# Fitting a nanobody to an acidic site on a PqqD family protein

A surface that mixes carboxylates with hydrocarbon side chains poses a chemical problem. Covering its oily parts is favorable, but doing so can strip water from nearby charges, which then need other partners. The target here, a PqqD family protein from Gemmatimonadales, presented such a surface to a nanobody of 115 residues.

Target sequence: MNSDASLPVANPSVIFRELPEGGVIFSTVDEVYFGLNEVGARVWTLLPPVSRTFGEVVAALRAAYPDVDAEVIRTDVAELLAELERHGLLIGAGVPAAASAAREPQPR

Starting nanobody: QVQLQESGGGLVQAGGSLRLSCAVSGISILLADMYWYRQAPGKQRELVAIITGSGKTNYADSAKGRFTISRDNTKNTVYLQMDNLKPEDTAVYYCNALRGLRMYWGQGTQVTVSS

Modelled complex:
């Protein structure tokens, strides 16, 4: 992922609770809980408006985990963001969740 | 791809000690929360110990004072030192990793404690 890439934002329909050893996300739409590990919870707290770009999140994690190679951190963050987005926990700024409908093949 | 490989199980007399190892590939243990679970025959799998990416540890009541979770960052390996073993510690011991939202499991290693 490009370091200048804009971050997705937390879905406003989820509730995040930080815990001493990680975090929990509750999706009010799906009525399910997701557990985040310690690194995942830190990434969540760094989402917009705290950070604007992928590179800013990576820089914060490099400071927090100085013994981990930067490329390992970048790969981990990118995969986590993709997984959070796949579960509907992140969205693009200003894009409301389309109801349950899939995107139409062509615009009207 | 992510792999977790346990080793160090075996047969030991009550009061003895074992050290289990979990060699991890495909992820850094510094970016994962690492767990030991165990499952005795006919019982539910239960948590034994946790070590987070930052090194924080926690233990089930049954393990406190007898078991120690640790890691070696240069080997990307997590350990469970088990002391003063009892027959009720007999189980398959599993290593587990939580990376972000995703869990990975090892195949397990048998620990058998004879009286």
């Amino acid at each position: 992922m490009n370091s200048d890439a804009s971050l997705p934002v937390a879905n406003p329909s989820v509730i995040f609770r930080e815990l001493p050893e990680g975090g929990v996300i509750f999706s009010t739409v799906d009525e399910v809980y997701f557990g985040l590990n310690e690194v995942g919870a830190r990434v969540w707290t760094l989402l917009p408006p705290v950070s604007r770009t992928f590179g800013e999140v990576v820089a914060a994690l490099r400071a927090a985990y100085p013994d981990v190679d930067a490329e390992v951190i970048r790969t981990d963050v990118a995969e986590l963001l993709a997984e959070l987005e796949r579960h509907g926990l992140l969205i693009g700024a200003g894009v409301p969740a389309a109801a349950s409908a899939a995107r139409e093949p062509q615009p009207r | 791809q992510v792999q977790l490989q346990e080793s160090g199980g075996g047969l030991v007399q009550a009061g003895g000690s074992l050290r289990l190892s979990c060699a991890v590939s495909g992820i850094s243990i510094l970016l994962a929360d690492m767990y030991w679970y165990r499952q005795a025959p006919g019982k539910q799998r239960e948590l034994v110990a946790i070590i987070t990416g930052s090194g924080k540890t926690n233990y089930a009541d049954s393990a406190k004072g007898r078991f120690t979770i640790s890691r070696d960052n240069t080997k990307n390996t997590v350990y469970l030192q088990m002391d003063n073993l009892k027959p009720e510690d007999t189980a398959v011991y599993y290593c587990n990793a939580l990376r972000g939202l995703r869990m990975y499991w090892g195949q397990g290693t048998q620990v058998t404690v004879s009286s």

All structures and binding effects were computed, and none of these nanobodies was ever made or assayed. Residues are numbered sequentially along each chain, not by an antibody scheme. Each round edited the nanobody that was then the running best and was judged against it.

## The surface around Asn37 and Glu38

Round 1 made L31V/D33E in CDR1. Leu31 lay against the target's Val39, Tyr65, Val68, Val72, Ile73 and Asp76, and its backbone hydrogen-bonded to Asn37. The binder's Asp33 touched Asn37 and bonded to the backbone of Glu38, close to that residue's negative charge. Predicted affinity was far lower. The complex could not be modelled with confidence, so neither a lost contact nor a single edit could be blamed.

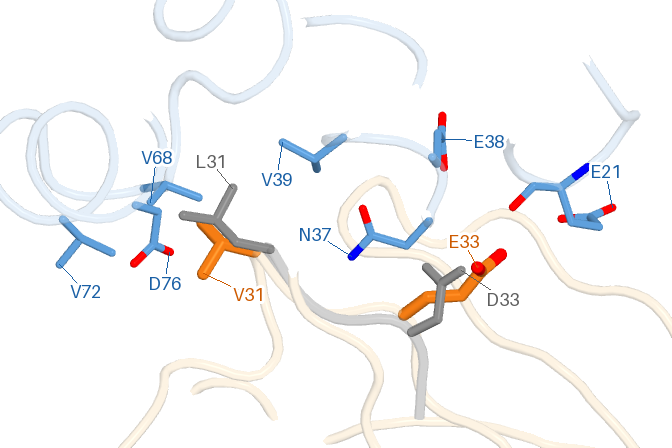
L31V/D33E near the target's Asn37, Glu38 and Val39, with old side chains in gray, new ones in orange and target residues in blue. The close-ups each come from a single predicted structure, whose polar contacts are dashed; the text counts only contacts that most of the models share.

Round 2 tried S54N in CDR2, where serine bonded to the target's Glu38 through both backbone and side chain. The variant came out behind in the prediction. Asparagine kept only the side-chain bond, and the binder's Asp33 lost its bond to Glu38, suggesting that the larger residue disturbed a close fit.

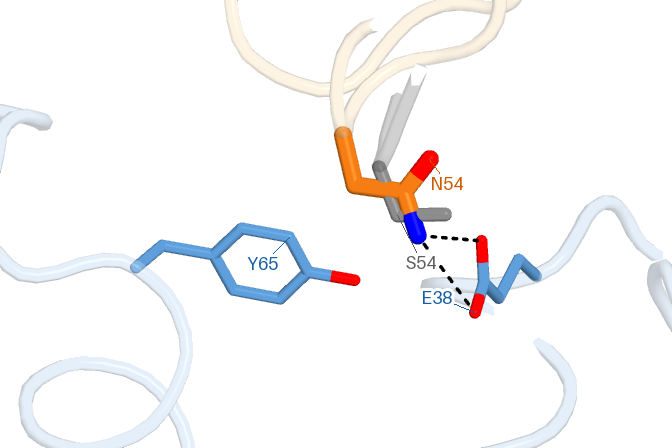
S54N beside the target's Glu38 and Tyr65.

## CDR3 and the helix bearing Glu83

In round 3, L101T replaced a leucine that rested on the target's Glu83 and Leu84. Predicted affinity decreased. Threonine hydrogen-bonded to Glu83 but gave up the packing, which was probably worth more than the new bond.

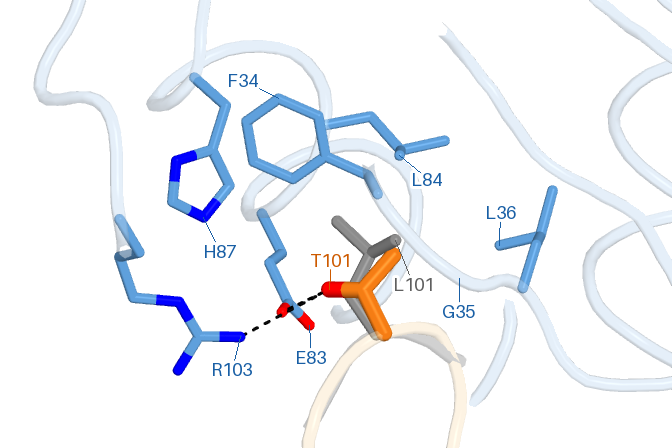
L101T near the target's Glu83, Leu84 and His87.

Round 4 combined G53A/R102V. Gly53 only grazed the target's Glu38, while Arg102 lay on Glu83 and formed a salt bridge with it, near the like charge of the target's Arg86. The pair outperformed the starting design in silico by a wide margin and became the running best. Ala53 brushed Glu38, Val39 and Tyr65, Val102 still touched Glu83, and the binder's Leu101 reached Phe34. Relief of repulsion or a stiffer CDR2 may have helped, but the two edits could not be separated.

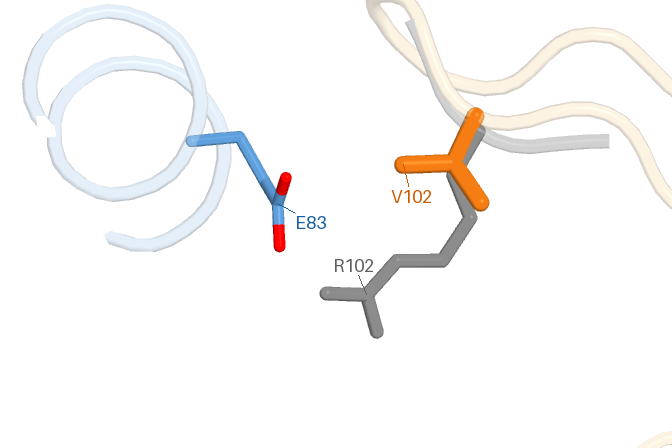
R102V beside the target's Glu83.

Round 5 enlarged the valine resting on the target's Glu83 with V102L. The edit was predicted to be harmful. Leucine touched the same residue, while the binder's Leu101 exchanged Phe34 for Leu36 and Leu80. These contacts offered no clear explanation.

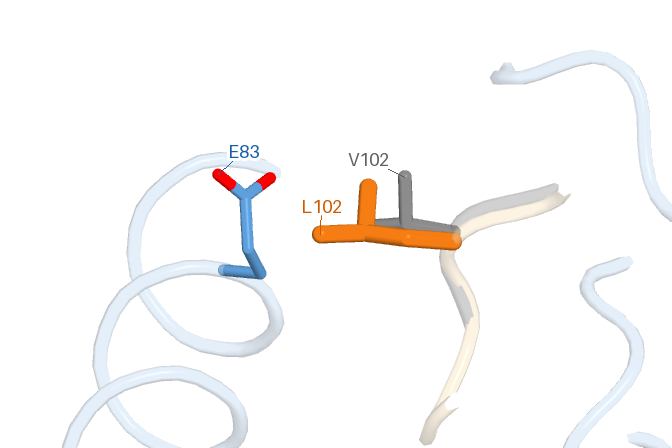
V102L beside the target's Glu83.

Round 6 introduced L98V at a leucine that leaned on the target's Asn37 and bonded to it through the backbone. Predicted affinity fell sharply. Valine kept both interactions, and amid small shifts elsewhere the binder's Leu31 lost Val72. So large a penalty was not evident from the contacts, though branching next to the backbone may have strained the loop.

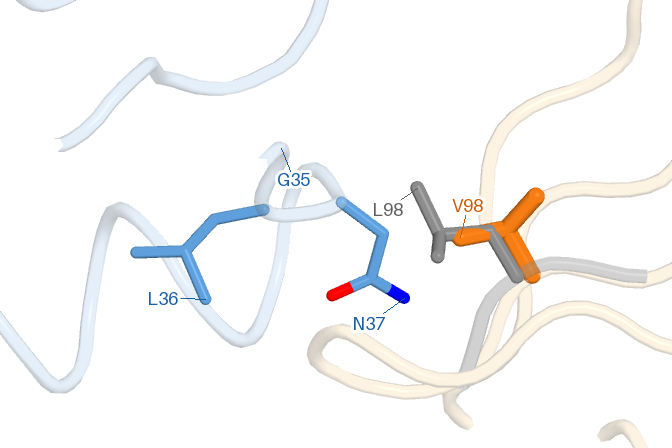
L98V beside the target's Gly35, Leu36 and Asn37.

Round 7 made R99K/L101I. Arg99 formed salt bridges with the target's Asp76 and Glu79, and Leu101 touched Phe34, Glu83 and Leu84. Predicted affinity increased, and this became the running best. Lysine kept only the Asp76 bridge, but isoleucine added Leu36 and His87 to its contacts, and the binder's Leu98 also gained Leu36. Broader packing was a plausible reason, although neither edit was tried alone.

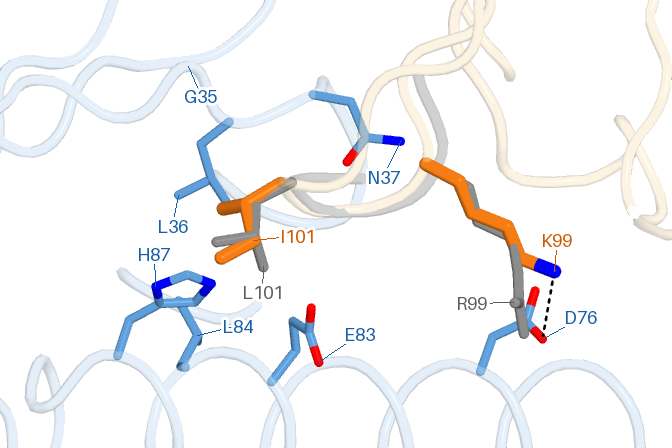
R99K/L101I among the target's Leu36, Asp76, Glu83, Leu84 and His87.

## Glu21, Asn37 and the neighboring nonpolar patches

Round 8 paired D33Q/N58K. Asp33 touched the target's Asn37 and Glu38 and bonded to the Glu38 backbone, while Asn58 hydrogen-bonded to Glu21. The variant underperformed in silico. Gln33 bonded to the backbones of Glu21 and Glu38, and Lys58 made a salt bridge with Glu21. However, the binder's Gly100 lost one bond to Asn37 and Ile101 left Phe34, so the local gains may have come at a cost to CDR3.

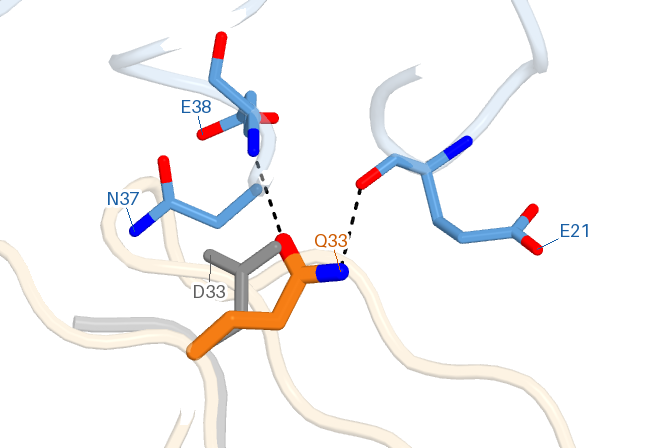
D33Q among the target's Glu21, Asn37 and Glu38.

In round 9, L98A/I101E changed two hydrophobic residues. Leu98 lay on the target's Leu36 and Asn37, and Ile101 covered the patch around Phe34 and Leu84. Predicted affinity was much lower. Alanine retained only the backbone bond to Asn37, while glutamate lost the packing and brought a negative charge near Glu83. Lost burial and repulsion probably both contributed.

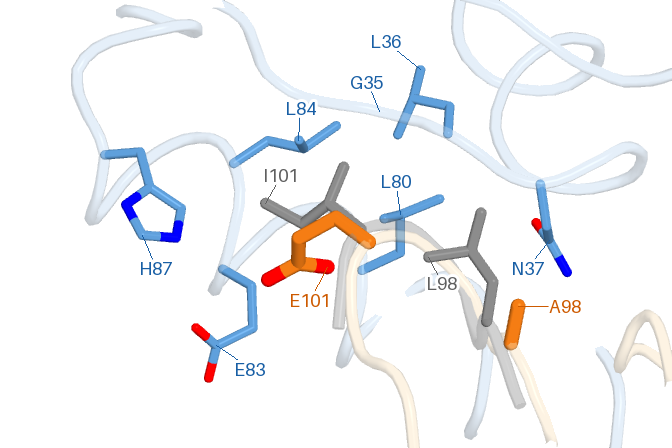
L98A/I101E near the target's Leu36, Asn37, Glu83 and Leu84.

Round 10 tested T52M/G100S. Thr52 touched the target's Glu21 and Glu38 and hydrogen-bonded to the latter, while Gly100 made backbone bonds to Asn37. The pair came out far behind in the prediction. Methionine lost Glu38, and the binder's Ser54 lost its backbone bond to that residue. Ser100 touched Leu80 but kept only the backbone-to-backbone bond with Asn37. Added bulk at either position could have crowded the interface.

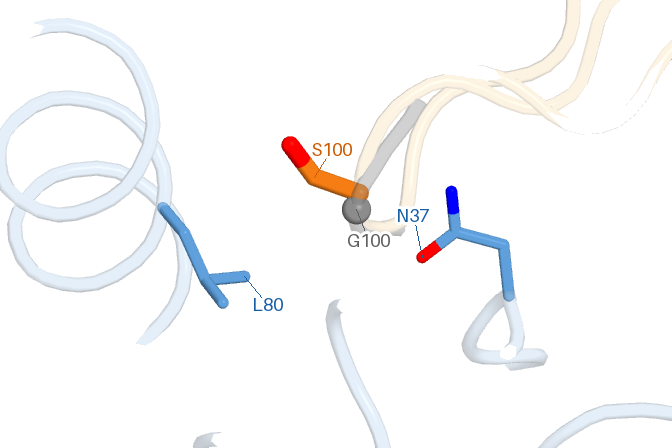
G100S beside the target's Asn37 and Leu80.

Round 11 made L30Q/L31V. Leu30 touched the target's Val72, and Leu31 sat in the cluster around Val39, Tyr65 and Ile73. Predicted affinity decreased steeply. Neither new residue held a lasting contact, the nanobody shifted on the target, and its Asp33 lost Asn37 and Glu38. Both variants carrying L31V had fared badly, which suggested that Leu31 anchored CDR1, though that edit was never isolated.

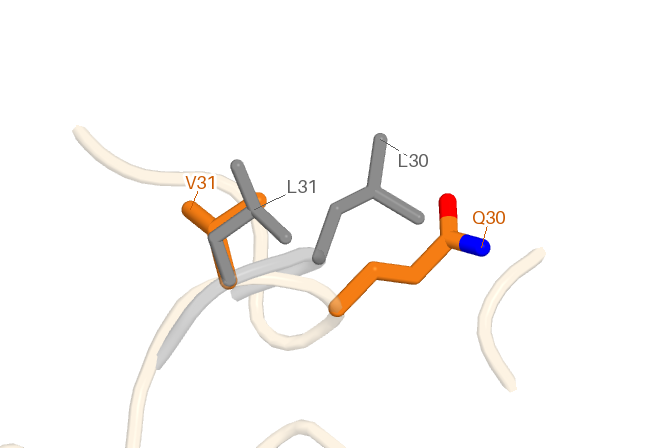
L30Q/L31V, with the old binder laid onto the new pose and no target residue near enough to be drawn.

## Glu38 and the rim of the site

Round 12 combined T52V/V102R, replacing the threonine bonded to the target's Glu38 and the valine resting on Glu83. Predicted affinity was about the same. Val52 kept the packing on Glu21 and Glu38 without the hydrogen bond, and Arg102 restored the Glu83 salt bridge. Shape may have mattered more than the hydroxyl at position 52, unless the edits offset each other. The result also cautioned against crediting round 4 to arginine's removal alone.

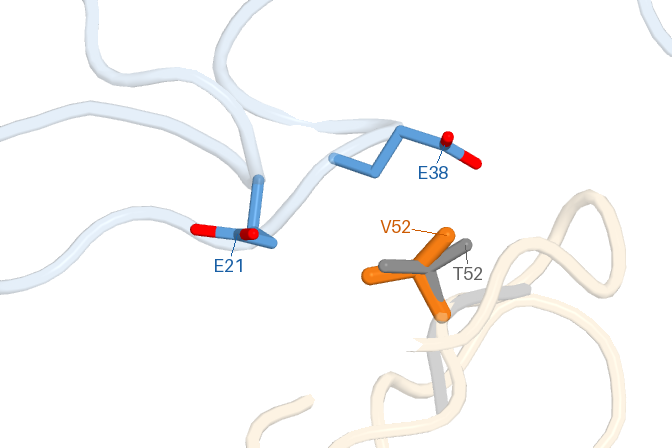
T52V beside the target's Glu21 and Glu38.

In round 13, L30T/I50L altered residues that touched the target's Val72 and Glu21, respectively. The pair was predicted to be harmless, but no better. Thr30 rested on Val68 and Leu50 scarcely reached Glu21, suggesting that both positions were peripheral.

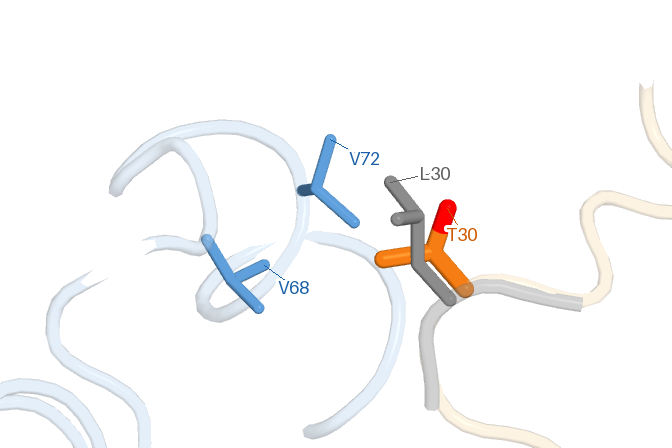
L30T near the target's Val68 and Val72.

Round 14 returned to the serine doubly bonded to the target's Glu38, with S54V. The edit was predicted to be very harmful. Valine touched Tyr65 but made neither bond, and the binder's Asp33 also lost Glu38. The target's carboxylate was probably left short of polar partners.

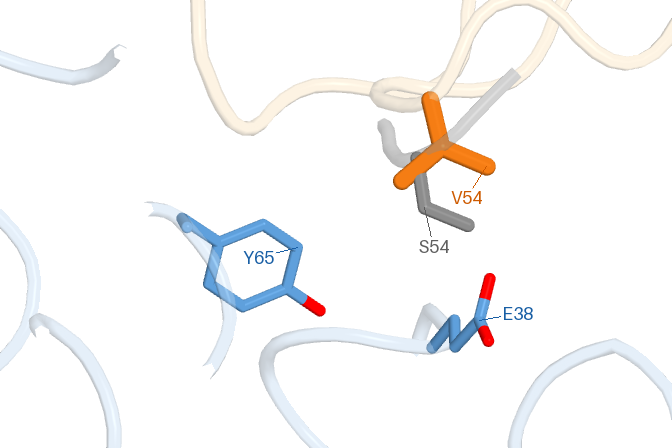
S54V beside the target's Glu38 and Tyr65.

Round 15 tried A32Q/L98F. Ala32 made slight contact with the target's Asn37, and Leu98 lay on Leu36 and Asn37. Predicted affinity hardly changed. Gln32 bonded to Asn37 and Asp76, and Phe98 extended its packing to Gly35. The binder's Leu31 and Gly100 each lost a backbone bond to Asn37, so gains and losses may have cancelled.

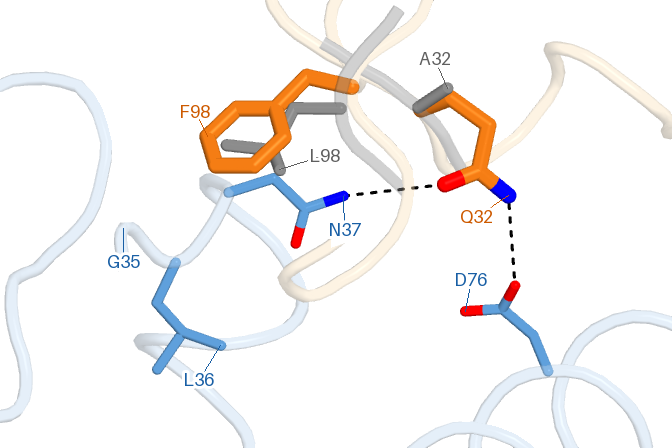
A32Q/L98F among the target's Gly35, Leu36, Asn37 and Asp76.

Round 16 made D33N at the aspartate that bonded to the backbone of the target's Glu38 while sitting near its charge. Predicted affinity was higher, and the variant became the running best. Asparagine kept that bond and added one to the Glu21 backbone. Elsewhere, the binder's Leu31 regained Val72 and Gly100 lost one bond to Asn37. Removing the repulsion without changing size was the likely benefit. The longer glutamine of round 8 had made similar bonds, but its effect was entangled with N58K.

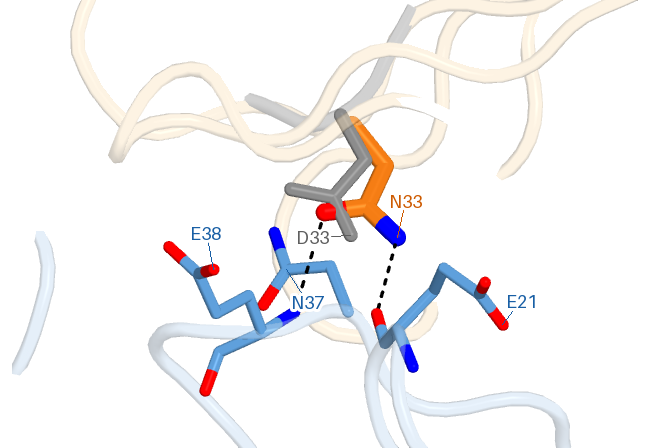
D33N among the target's Glu21, Asn37 and Glu38.

Round 17 paired S54R/N58Q, replacing hydrogen-bond partners of the target's Glu38 and Glu21, respectively. The variant came out behind in the prediction. Gln58 still bonded to Glu21. Arg54 lay on Glu38 and Tyr65 and kept the backbone bond, but formed no salt bridge to replace serine's side-chain bond. That loss was a plausible cause, although the edits were not separated.

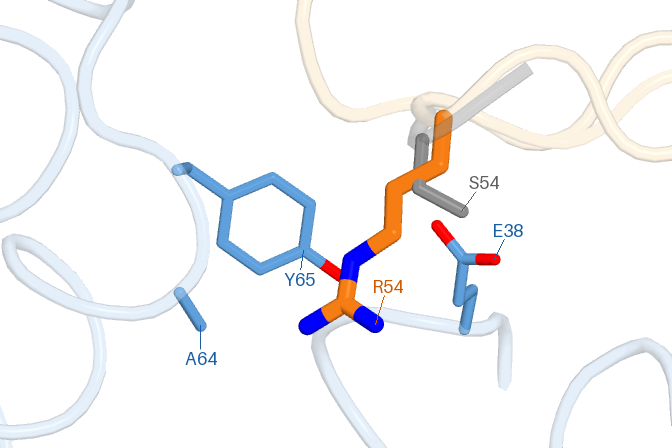
S54R near the target's Glu38, Ala64 and Tyr65.

## What the target asks of a binder

The best design overall came from round 16 and carried D33N/G53A/R99K/L101I/R102V. Its interface was modelled with confidence, and its predicted affinity was far higher than that of the starting nanobody.

Final nanobody: QVQLQESGGGLVQAGGSLRLSCAVSGISILLANMYWYRQAPGKQRELVAIITASGKTNYADSAKGRFTISRDNTKNTVYLQMDNLKPEDTAVYYCNALKGIVMYWGQGTQVTVSS

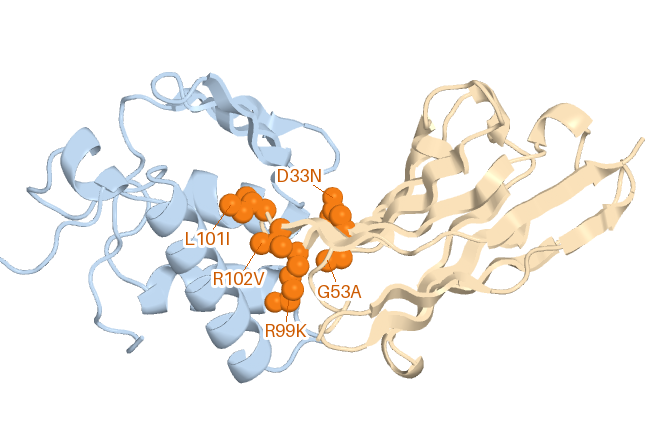
The whole final complex, with the target in pale blue, the binder in pale orange and the side chains that differ from the start as orange spheres.

The predictions favored hydrophobic anchors on either side of a polar center. The binder's Leu31 filled the cluster around the target's Val39, Tyr65 and Ile73, while Ile101 covered Phe34, Leu36 and Leu84. Between them, position 98 suited leucine and appeared to accept phenylalanine, and it joined Gly100 in making backbone bonds to the target's Asn37.

Around the target's Glu21 and Glu38, the predictions favored compact, uncharged binder residues: asparagine at 33, serine at 54 and something of threonine's size at 52. Lys99 supplied a partner for the target's Asp76. Ala53 and Val102 arrived together with a large predicted gain, while positions 30 and 50 seemed more permissive.

The changes to avoid, according to the predictions, were smaller side chains at 31 or 98, polar ones at 101, replacements for Ser54, leucine at 102 and probably extra bulk at 52 or 100. Acidic residues beside the target's carboxylates were disfavored, yet no variant that added a positive charge came out ahead. Close packing and well-placed hydrogen bonds appeared to count for more than additional salt bridges.